Side-chain swaps in a nanobody designed against RodA

The target was the rod shape-determining protein RodA from Eikenella corrodens.

Target sequence: MLIQEHQPTSACHIDHYQPGQIEIDGHTYRQAVLLDGGGGVQTVNLHSAAELQAADLALAAASRPEVILIGTGERQQFLHPRIAAAASGIGVECMHTAAAVRTYLLLQSEGRRIWAWLWP

Starting nanobody, numbered sequentially along the chain: DVQLVESGGGVVQPGGSLRLSCVASGYTFSFDIMGWYRQAPGKEREKVAHIYSNGRTRYADSAKGRFTISRDESKNTVYLQMNSLRPEDTAAYYCRAMDFWTITAYWGQGTLVTVSS

The predicted pose of the binder on its target:
Amino acid sequence: MLIQEHQPTSACHIDHYQPGQIEIDGHTYRQAVLLDGGGGVQTVNLHSAAELQAADLALAAASRPEVILIGTGERQQFLHPRIAAAASGIGVECMHTAAAVRTYLLLQSEGRRIWAWLWP
Amino acid sequence: DVQLVESGGGVVQPGGSLRLSCVASGYTFSFDIMGWYRQAPGKEREKVAHIYSNGRTRYADSAKGRFTISRDESKNTVYLQMNSLRPEDTAAYYCRAMDFWTITAYWGQGTLVTVSS
Repeated sequence: MLIQEHQPTSACHIDHYQPGQIEIDGHTYRQAVLLDGGGGVQTVNLHSAAELQAADLALAAASRPEVILIGTGERQQFLHPRIAAAASGIGVECMHTAAAVRTYLLLQSEGRRIWAWLWP
Repeated sequence: DVQLVESGGGVVQPGGSLRLSCVASGYTFSFDIMGWYRQAPGKEREKVAHIYSNGRTRYADSAKGRFTISRDESKNTVYLQMNSLRPEDTAAYYCRAMDFWTITAYWGQGTLVTVSS
């Protein structure tokens, strides 16, 4: 018999996004958040994605997610190639946050483990 | 306006079964995800089960093996078959539906499930 229960519901659920705020598991965040792929949500004390350093990307890659998503806020911001390269072996996708959230939701629906920084 | 209406709650003895239904109206496309949450008195709302439009399902540990989520794509309806009910399953059960494009979750008003001898 087919069994349909292969993953726990501990993964976080994004409930809403609009510029300036993200709602996750019933909580509203008005600052950057890190979704680490294990169901945790952490606030991040960086004002923009441009403040990410190589060490941050290396730490993300060490957890071996299938992809690193960076939602840069209402407008697209670019990550310096040297910083992105620090995630060697893991794809880094950088886009404005609405697109990043949609990508996160789609990949999550496919059972993928995603590391995401999201600036509202 | 999008509205989600739950039904099927009630009072049942331990070991019994209930089938919850949630019908969405005011939305012309299928939701990307529909599911069930519950909240017992004095506790935080918790995930129970959800189902994506691609057919993948997820269950809370407390629901695995006892509950089955399914959906009727033609009617924007999600079901929760609850078997082997226990007193700790007593809660208000809420339907949630979300469209990935708008990035907005919609909630029902809830249906009460009471499991007591």

All structures and effects on binding were computed rather than measured, and reflect how a predictive model judged each interface.

The first variant carried p.Ile103Leu, a swap predicted to weaken the interaction greatly. In the starting design, which remained the reference, Ile103 of the nanobody's CDR3 loop lay against target His16, Tyr17, Ala98, Val101 and Arg102. Leucine kept only Tyr17 and Val101, and the backbone hydrogen bonds at this position disappeared as the nanobody shifted. Moving the side-chain branch apparently disturbed the fit in this sequence context.

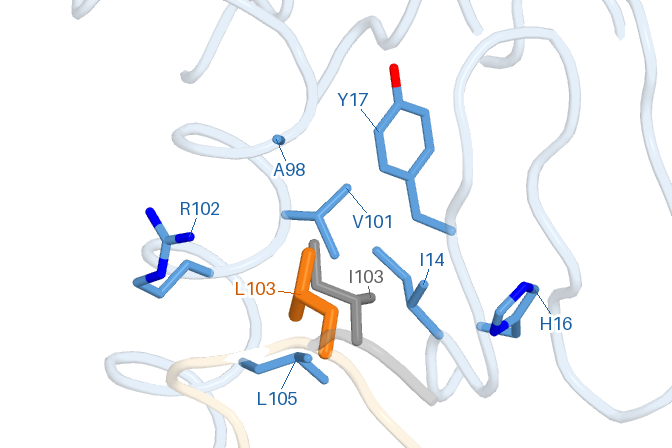
The p.Ile103Leu swap, with the old side chain gray, the new one orange and target residues, including Tyr17 and Val101, blue. Throughout, dashed lines are the polar contacts of just the one model drawn; the discussion ignores those that don't recur across predictions.

For the p.Phe29Gly/p.Arg58Tyr/p.Phe100Leu/p.Trp101Asp variant, the modelled interface bound far worse than the reference. In CDR2, Tyr58 lost the arginine's hydrogen bond to the backbone of target Gln108. In CDR3, Leu100 no longer reached target Ser109, and Asp101 gave up the tryptophan's packing against target Arg102. The pose shifted, but no single swap could be blamed.

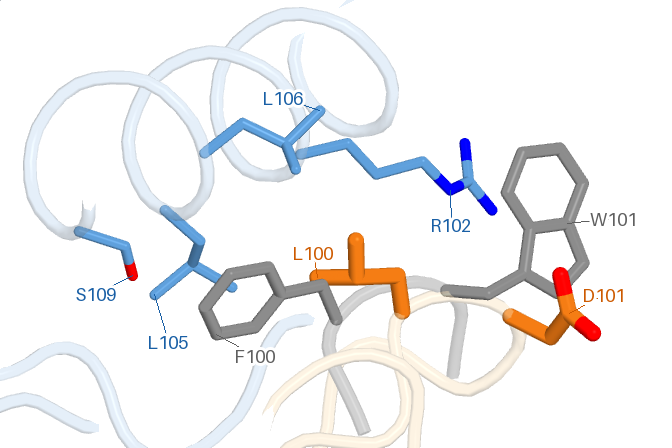
The p.Phe100Leu/p.Trp101Asp swaps beside target Arg102, Leu105, Leu106 and Ser109.

With p.Phe100Val, predicted binding weakened. The phenylalanine had covered Leu105, Leu106 and Ser109 on a target helix, whereas valine met Arg102 and Leu105. Binder Asn54 also lost its hydrogen bond to the target backbone. The smaller side chain probably covered this hydrophobic patch less well.

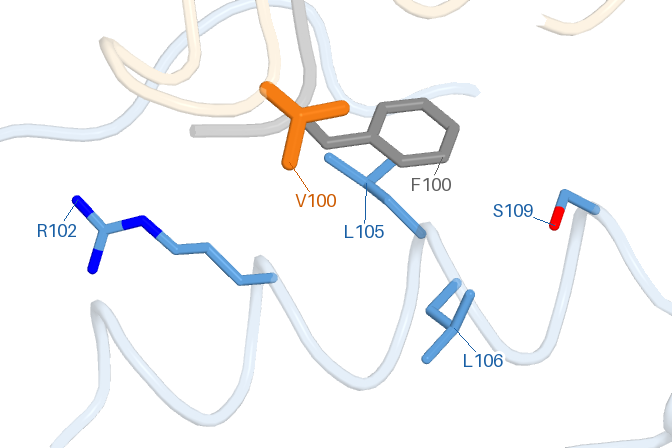
The p.Phe100Val swap with target Arg102, Leu105, Leu106 and Ser109.

In terms of predicted binding, p.Tyr52Phe/p.Arg56Leu/p.Arg58Lys was a large step backward. The original CDR2 residues had gathered around target Gln108, Ser109 and Glu110, with both arginines hydrogen-bonding to the backbone. The variant could not be placed reliably, so the loss of those polar contacts was only a possible explanation.

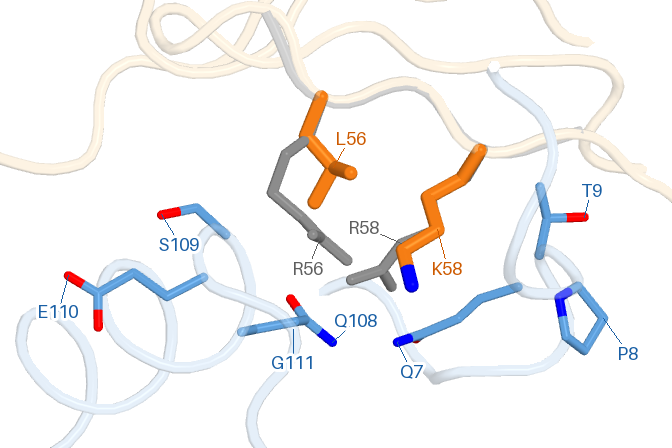
The p.Arg56Leu/p.Arg58Lys swaps laid onto the earlier pose, near target Gln7, Gln108, Ser109 and Glu110.

The main finding for p.Ile33Ala/p.Arg58Glu/p.Trp101Tyr/p.Ile103Leu was that it strengthened the predicted interaction, and it became the reference. Binder Glu58 gave up the bond to the backbone of target Gln108, but binder Arg56 took it over. In CDR3, Tyr101 kept the backbone bond to target Arg102, while Leu103 retained its backbone bonds and sat against target Tyr17, Ala98, Val101 and Arg102. The leucine that had been harmful alone was thus accommodated in new company, although the source of the gain was not isolated.

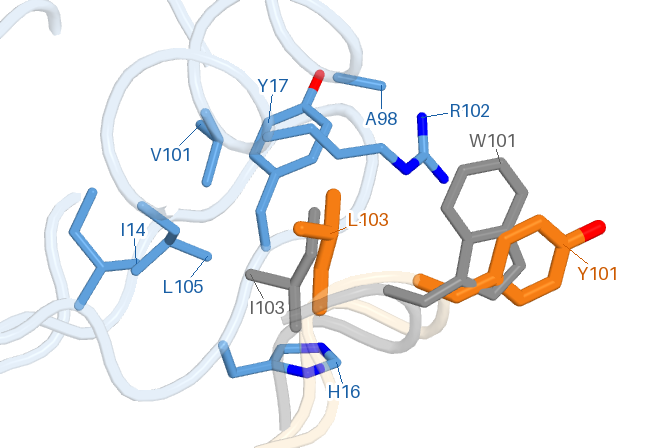
The p.Trp101Tyr/p.Ile103Leu swaps with target His16, Tyr17, Ala98, Val101 and Arg102.

For the p.Asp32His variant, the computed interface bound better, and the swap was carried forward. Asp32 in CDR1 had made no lasting contact. Histidine hydrogen-bonded to the backbone of target Leu105 and rested against both Leu105 and Leu106. A largely neutral ring that can donate a hydrogen bond plausibly suited these leucines better than a carboxylate. Binder Tyr52 also gained a bond to target His13.

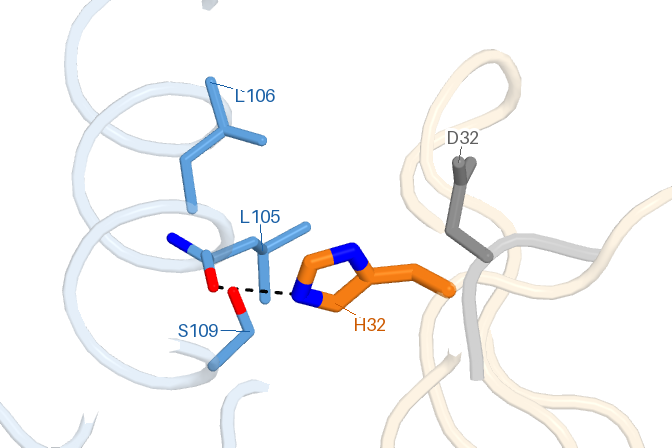
The p.Asp32His swap beside target Leu105, Leu106 and Ser109.

With p.His32Phe/p.Arg96Lys/p.Phe100Pro, predicted binding declined. Binder Phe32 still met the target leucines but lacked the histidine's hydrogen bond. In CDR3, Lys96 kept the salt bridge to target Asp15 without the arginine's bond to the Ile14 backbone, and Pro100 lost the packing against the helix. Each replacement preserved only part of its predecessor's role, and any of them may have contributed.

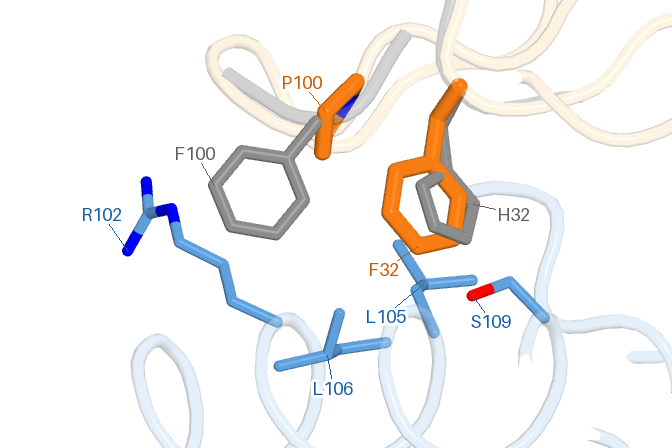
The p.His32Phe/p.Phe100Pro swaps with target Arg102, Leu105, Leu106 and Ser109.

In terms of predicted binding, p.Thr102Ala was neither a clear gain nor a loss, and the reference was unchanged. Both threonine and alanine at this CDR3 position only grazed target Tyr17, suggesting that the side chain contributed little.

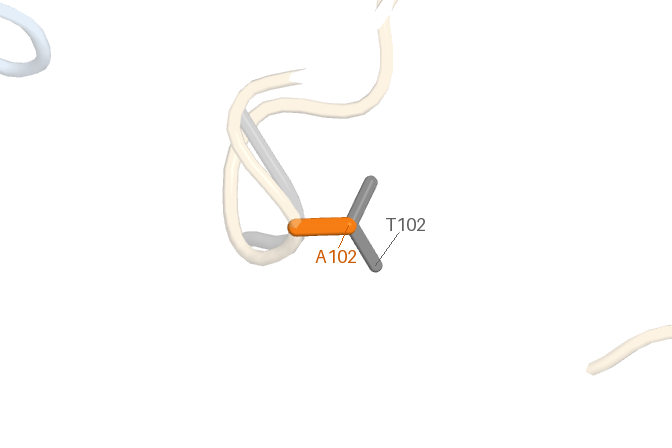
The p.Thr102Ala swap, with no target residue close enough to be drawn.

The combination p.Tyr59Phe/p.Arg96Tyr/p.Phe100Gly/p.Tyr101Ile was predicted to weaken the interaction severely, and it gave no dependable pose. Tyrosine could not reproduce the salt bridge from binder Arg96 to target Asp15, and glycine had no side chain to lay against the target helix. Both losses were plausible causes, though neither was tested alone.

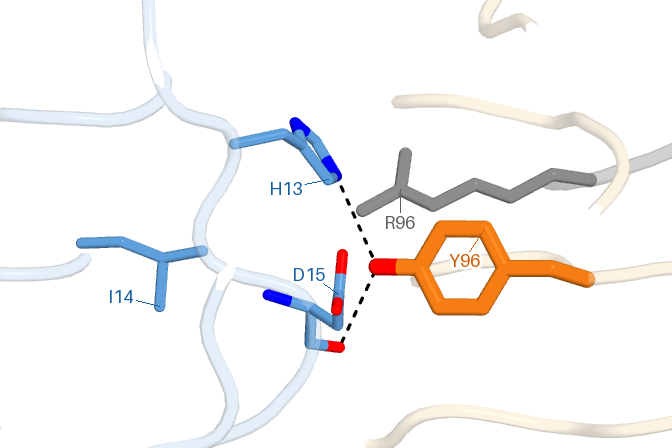
The p.Arg96Tyr swap beside target His13, Ile14 and Asp15.

For the p.His50Arg/p.Tyr52Val/p.Tyr59Phe/p.Leu103Tyr variant, expected binding was far worse. In the reference, CDR2 residues His50 and Tyr52 had both engaged target His13, and binder Leu103 had filled the space by target Tyr17 and Val101. The swaps may have disrupted either site, but the modelled placement was too uncertain to tell.

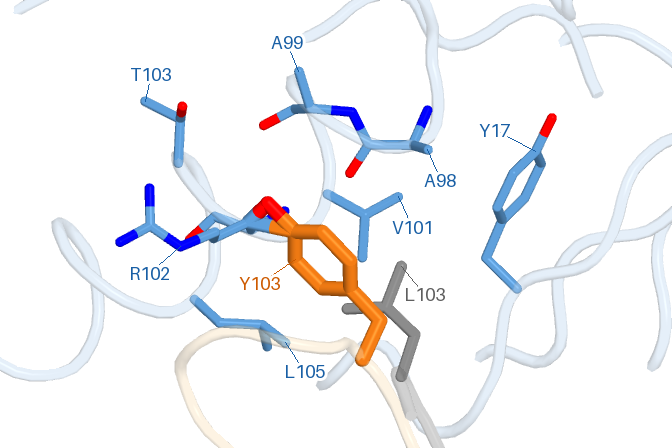
The p.Leu103Tyr swap with target Tyr17, Ala98, Val101 and Arg102.

With p.His50Pro/p.Leu103His/p.Thr104Ile, predicted binding fell sharply, and no trustworthy pose emerged. Proline removed the ring that had met target His13, histidine brought polarity to a largely hydrophobic site, and isoleucine lacked the hydroxyl of binder Thr104, which had bonded to target His16. Their separate costs were unresolved.

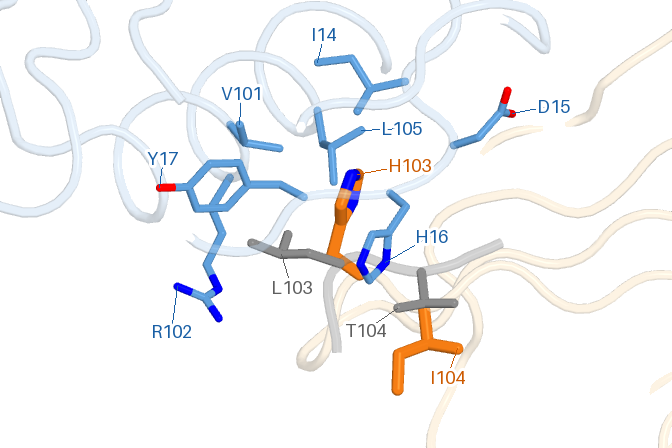
The p.Leu103His/p.Thr104Ile swaps laid onto the earlier pose, near target His16, Tyr17 and Val101.

In terms of computed binding, p.Asn54Leu/p.Phe100Val/p.Leu103Val/p.Ala105Leu was a major setback. The swaps removed the CDR2 amide that had bonded to the backbone of target Ser109 and shrank two hydrophobic CDR3 side chains. They also added bulk where binder Ala105 had paired its backbone with target Asp15. Without a reliable pose, the loss could not be apportioned.

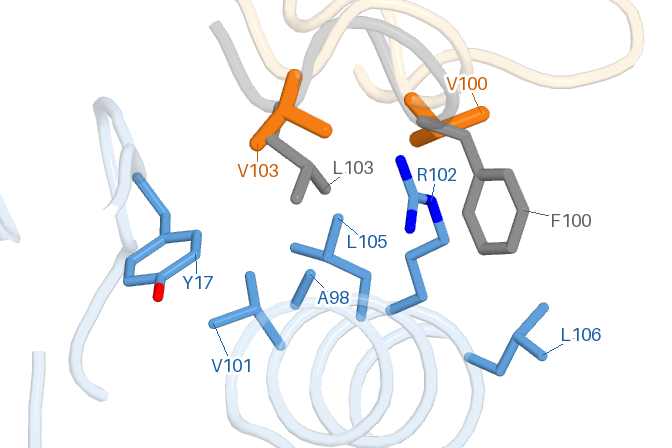
The p.Phe100Val/p.Leu103Val swaps laid onto the earlier pose, near target Tyr17, Val101, Leu105 and Leu106.

The p.Phe29Ser swap left the predicted interaction essentially as it was, and the reference was retained. Neither side chain at this CDR1 position held a steady contact with the target. The bond from binder Tyr52 to target His13 disappeared without evident cost.

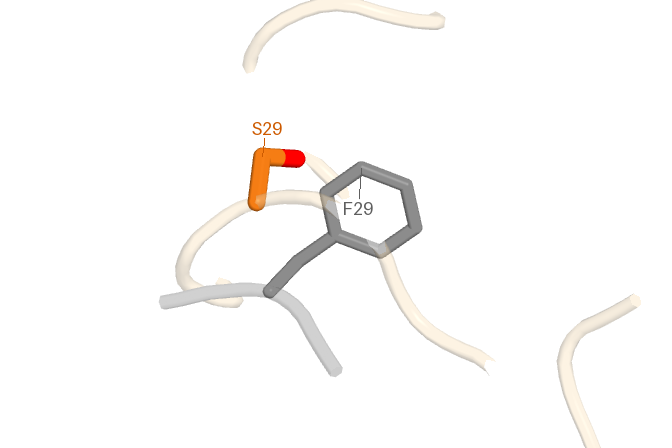
The p.Phe29Ser swap, with no target residue near enough to be shown.

For the p.Thr104Asp variant, the interface was predicted to bind far worse. The CDR3 threonine had hydrogen-bonded to target His16, and its replacement introduced a negative charge near target Asp15. Loss of that bond, perhaps compounded by repulsion, was a reasonable inference, but no credible pose was available to check it.

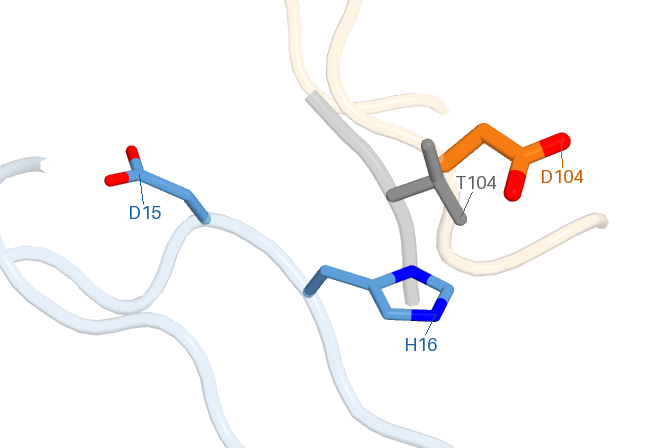
The p.Thr104Asp swap laid onto the earlier pose, beside target Asp15 and His16.

With p.Phe29Ser/p.Glu58Val/p.Thr102Ala, predicted binding improved, and this variant became the reference. Binder Val58 made no steady contact, whereas the glutamate had bonded to target His13. That histidine changed partners on the binder, losing Tyr52 as well but gaining packing from Arg96 and both packing and a hydrogen bond from framework Tyr37. Because the other two swaps had each been neutral alone, p.Glu58Val was the likeliest cause, presumably acting indirectly, although a joint effect remained possible.

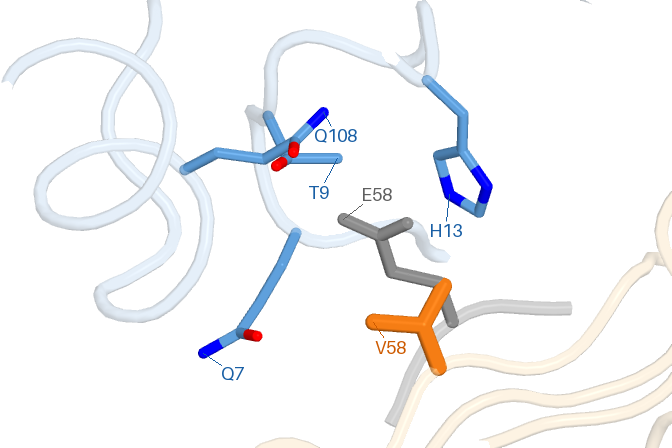
The p.Glu58Val swap with target Gln7, Thr9, His13 and Gln108.

In terms of predicted binding, p.His50Pro/p.Tyr52Asn/p.Arg96Lys fell far behind the reference. Binder Pro50 still touched target His13, but Asn52 left target Ser109, and Lys96 kept only the salt bridge to target Asp15. The nanobody shifted, and its His32 lost hold of target Leu105. Conserving the charge at position 96 was not enough to preserve the interface in this combination.

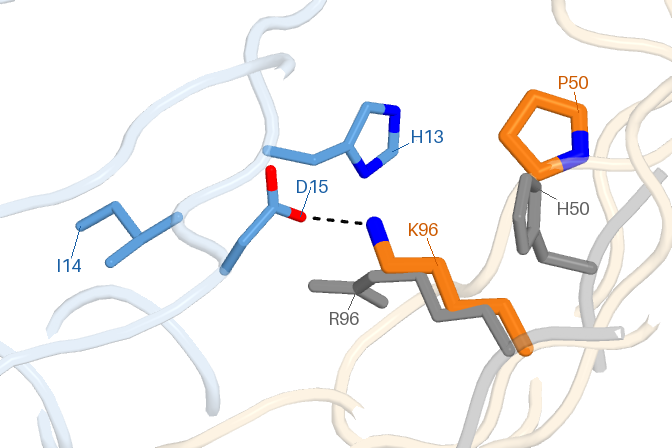
The p.His50Pro/p.Arg96Lys swaps beside target His13, Ile14 and Asp15.

The single swap p.Tyr52Ala greatly weakened the predicted interaction. The CDR2 tyrosine had leaned on target Ser109, which alanine scarcely reached, and binder Arg56 lost its bond to the backbone of target Gln108. The penalty was large for such modest contact changes, suggesting that the ring also supported its neighbors.

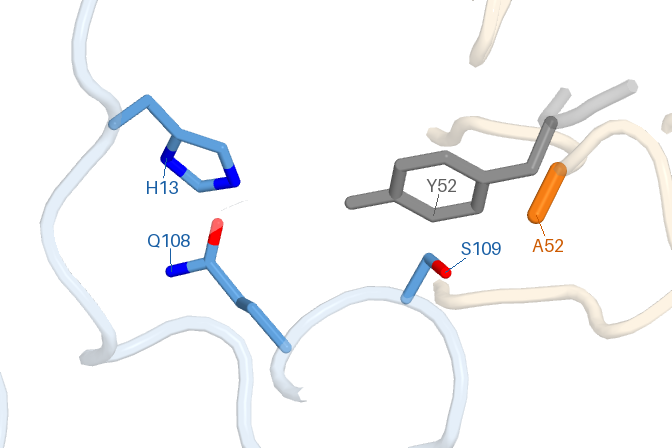
The p.Tyr52Ala swap with target His13, Gln108 and Ser109.

For the p.Asn54Tyr/p.Leu103Val/p.Ala105Val variant, the modelled interface bound far worse, and the nanobody adopted a different pose. Its Tyr54 lay against target Gly89, Ile90 and Gly91, while the two valines met target Arg102 and Leu106. The backbone pairing of CDR3 with target Asp15 and Tyr17 was gone, and the new contacts apparently did not compensate.

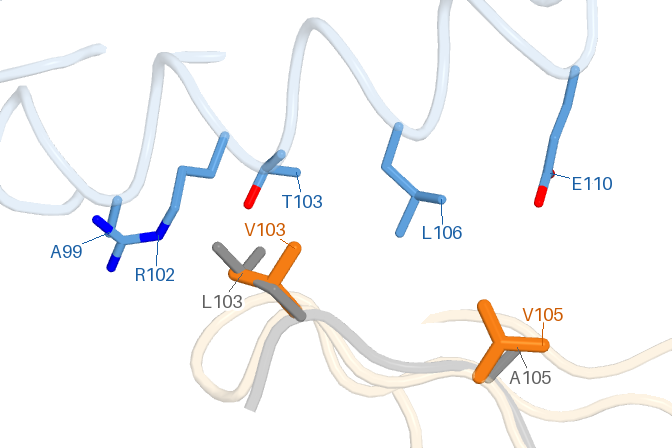
The p.Leu103Val/p.Ala105Val swaps, with the old binder laid onto the new pose, near target Arg102 and Leu106.

With p.Arg56Asn/p.Tyr101Leu/p.Leu103Phe, predicted binding weakened. In CDR3, Leu101 and Phe103 preserved their predecessors' contacts. Binder Asn56 bonded to the backbone of target Ser109 instead of Gln108 and no longer lay against Glu110, while binder Lys47 and Phe100 each lost a hydrogen bond. Removing a positive charge beside the target glutamate may have mattered, but this was not isolated.

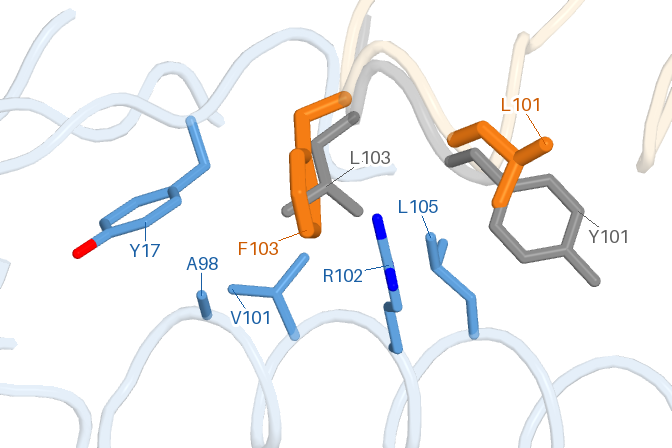
The p.Tyr101Leu/p.Leu103Phe swaps with target Tyr17, Ala98, Val101, Arg102 and Leu105.

The best design overall carried p.Phe29Ser/p.Asp32His/p.Ile33Ala/p.Arg58Val/p.Trp101Tyr/p.Thr102Ala/p.Ile103Leu relative to the start. It was predicted to bind far better than the starting nanobody, and its interface was modelled with confidence.

Final sequence: DVQLVESGGGVVQPGGSLRLSCVASGYTSSFHAMGWYRQAPGKEREKVAHIYSNGRTVYADSAKGRFTISRDESKNTVYLQMNSLRPEDTAAYYCRAMDFYALTAYWGQGTLVTVSS

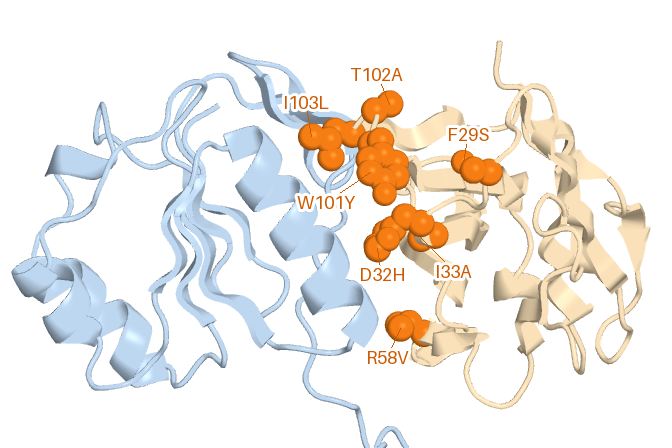
The final complex, with the target pale blue, the binder pale orange and side chains that differ from the start as orange spheres.

Taken together, the predictions favored a binder that engaged both the target strand from Asp15 to Tyr17 and the helical surface from Ala98 to Glu110. Along the strand, they favored backbone pairing through binder positions 103 and 105, with an aliphatic side chain at 103 and alanine retained at 105. Leucine at 103 depended on the accompanying sequence. Binder Thr104 supplied a neutral hydrogen-bonding partner for target His16, and Arg96 reached both target Asp15 and the adjacent backbone. Binder Tyr37, Lys47 and His50 surrounded target His13.

Against the helix, the predictions favored a hydrogen-bonding histidine at binder position 32 and large aromatic rings at 52 and 100, each supported by a single swap. Binder Asn54 and Arg56 added polar bonds to the target backbone. Positions 29 and 102 tolerated small residues, and position 58 needed no direct contact. The clearest changes to avoid were shrinking Tyr52 or Phe100 and placing aspartate at 104. Replacing His50, Asn54, Arg56, Arg96 or Ala105, or putting valine or a ring at 103, was also disfavored, although that evidence came only from combined swaps.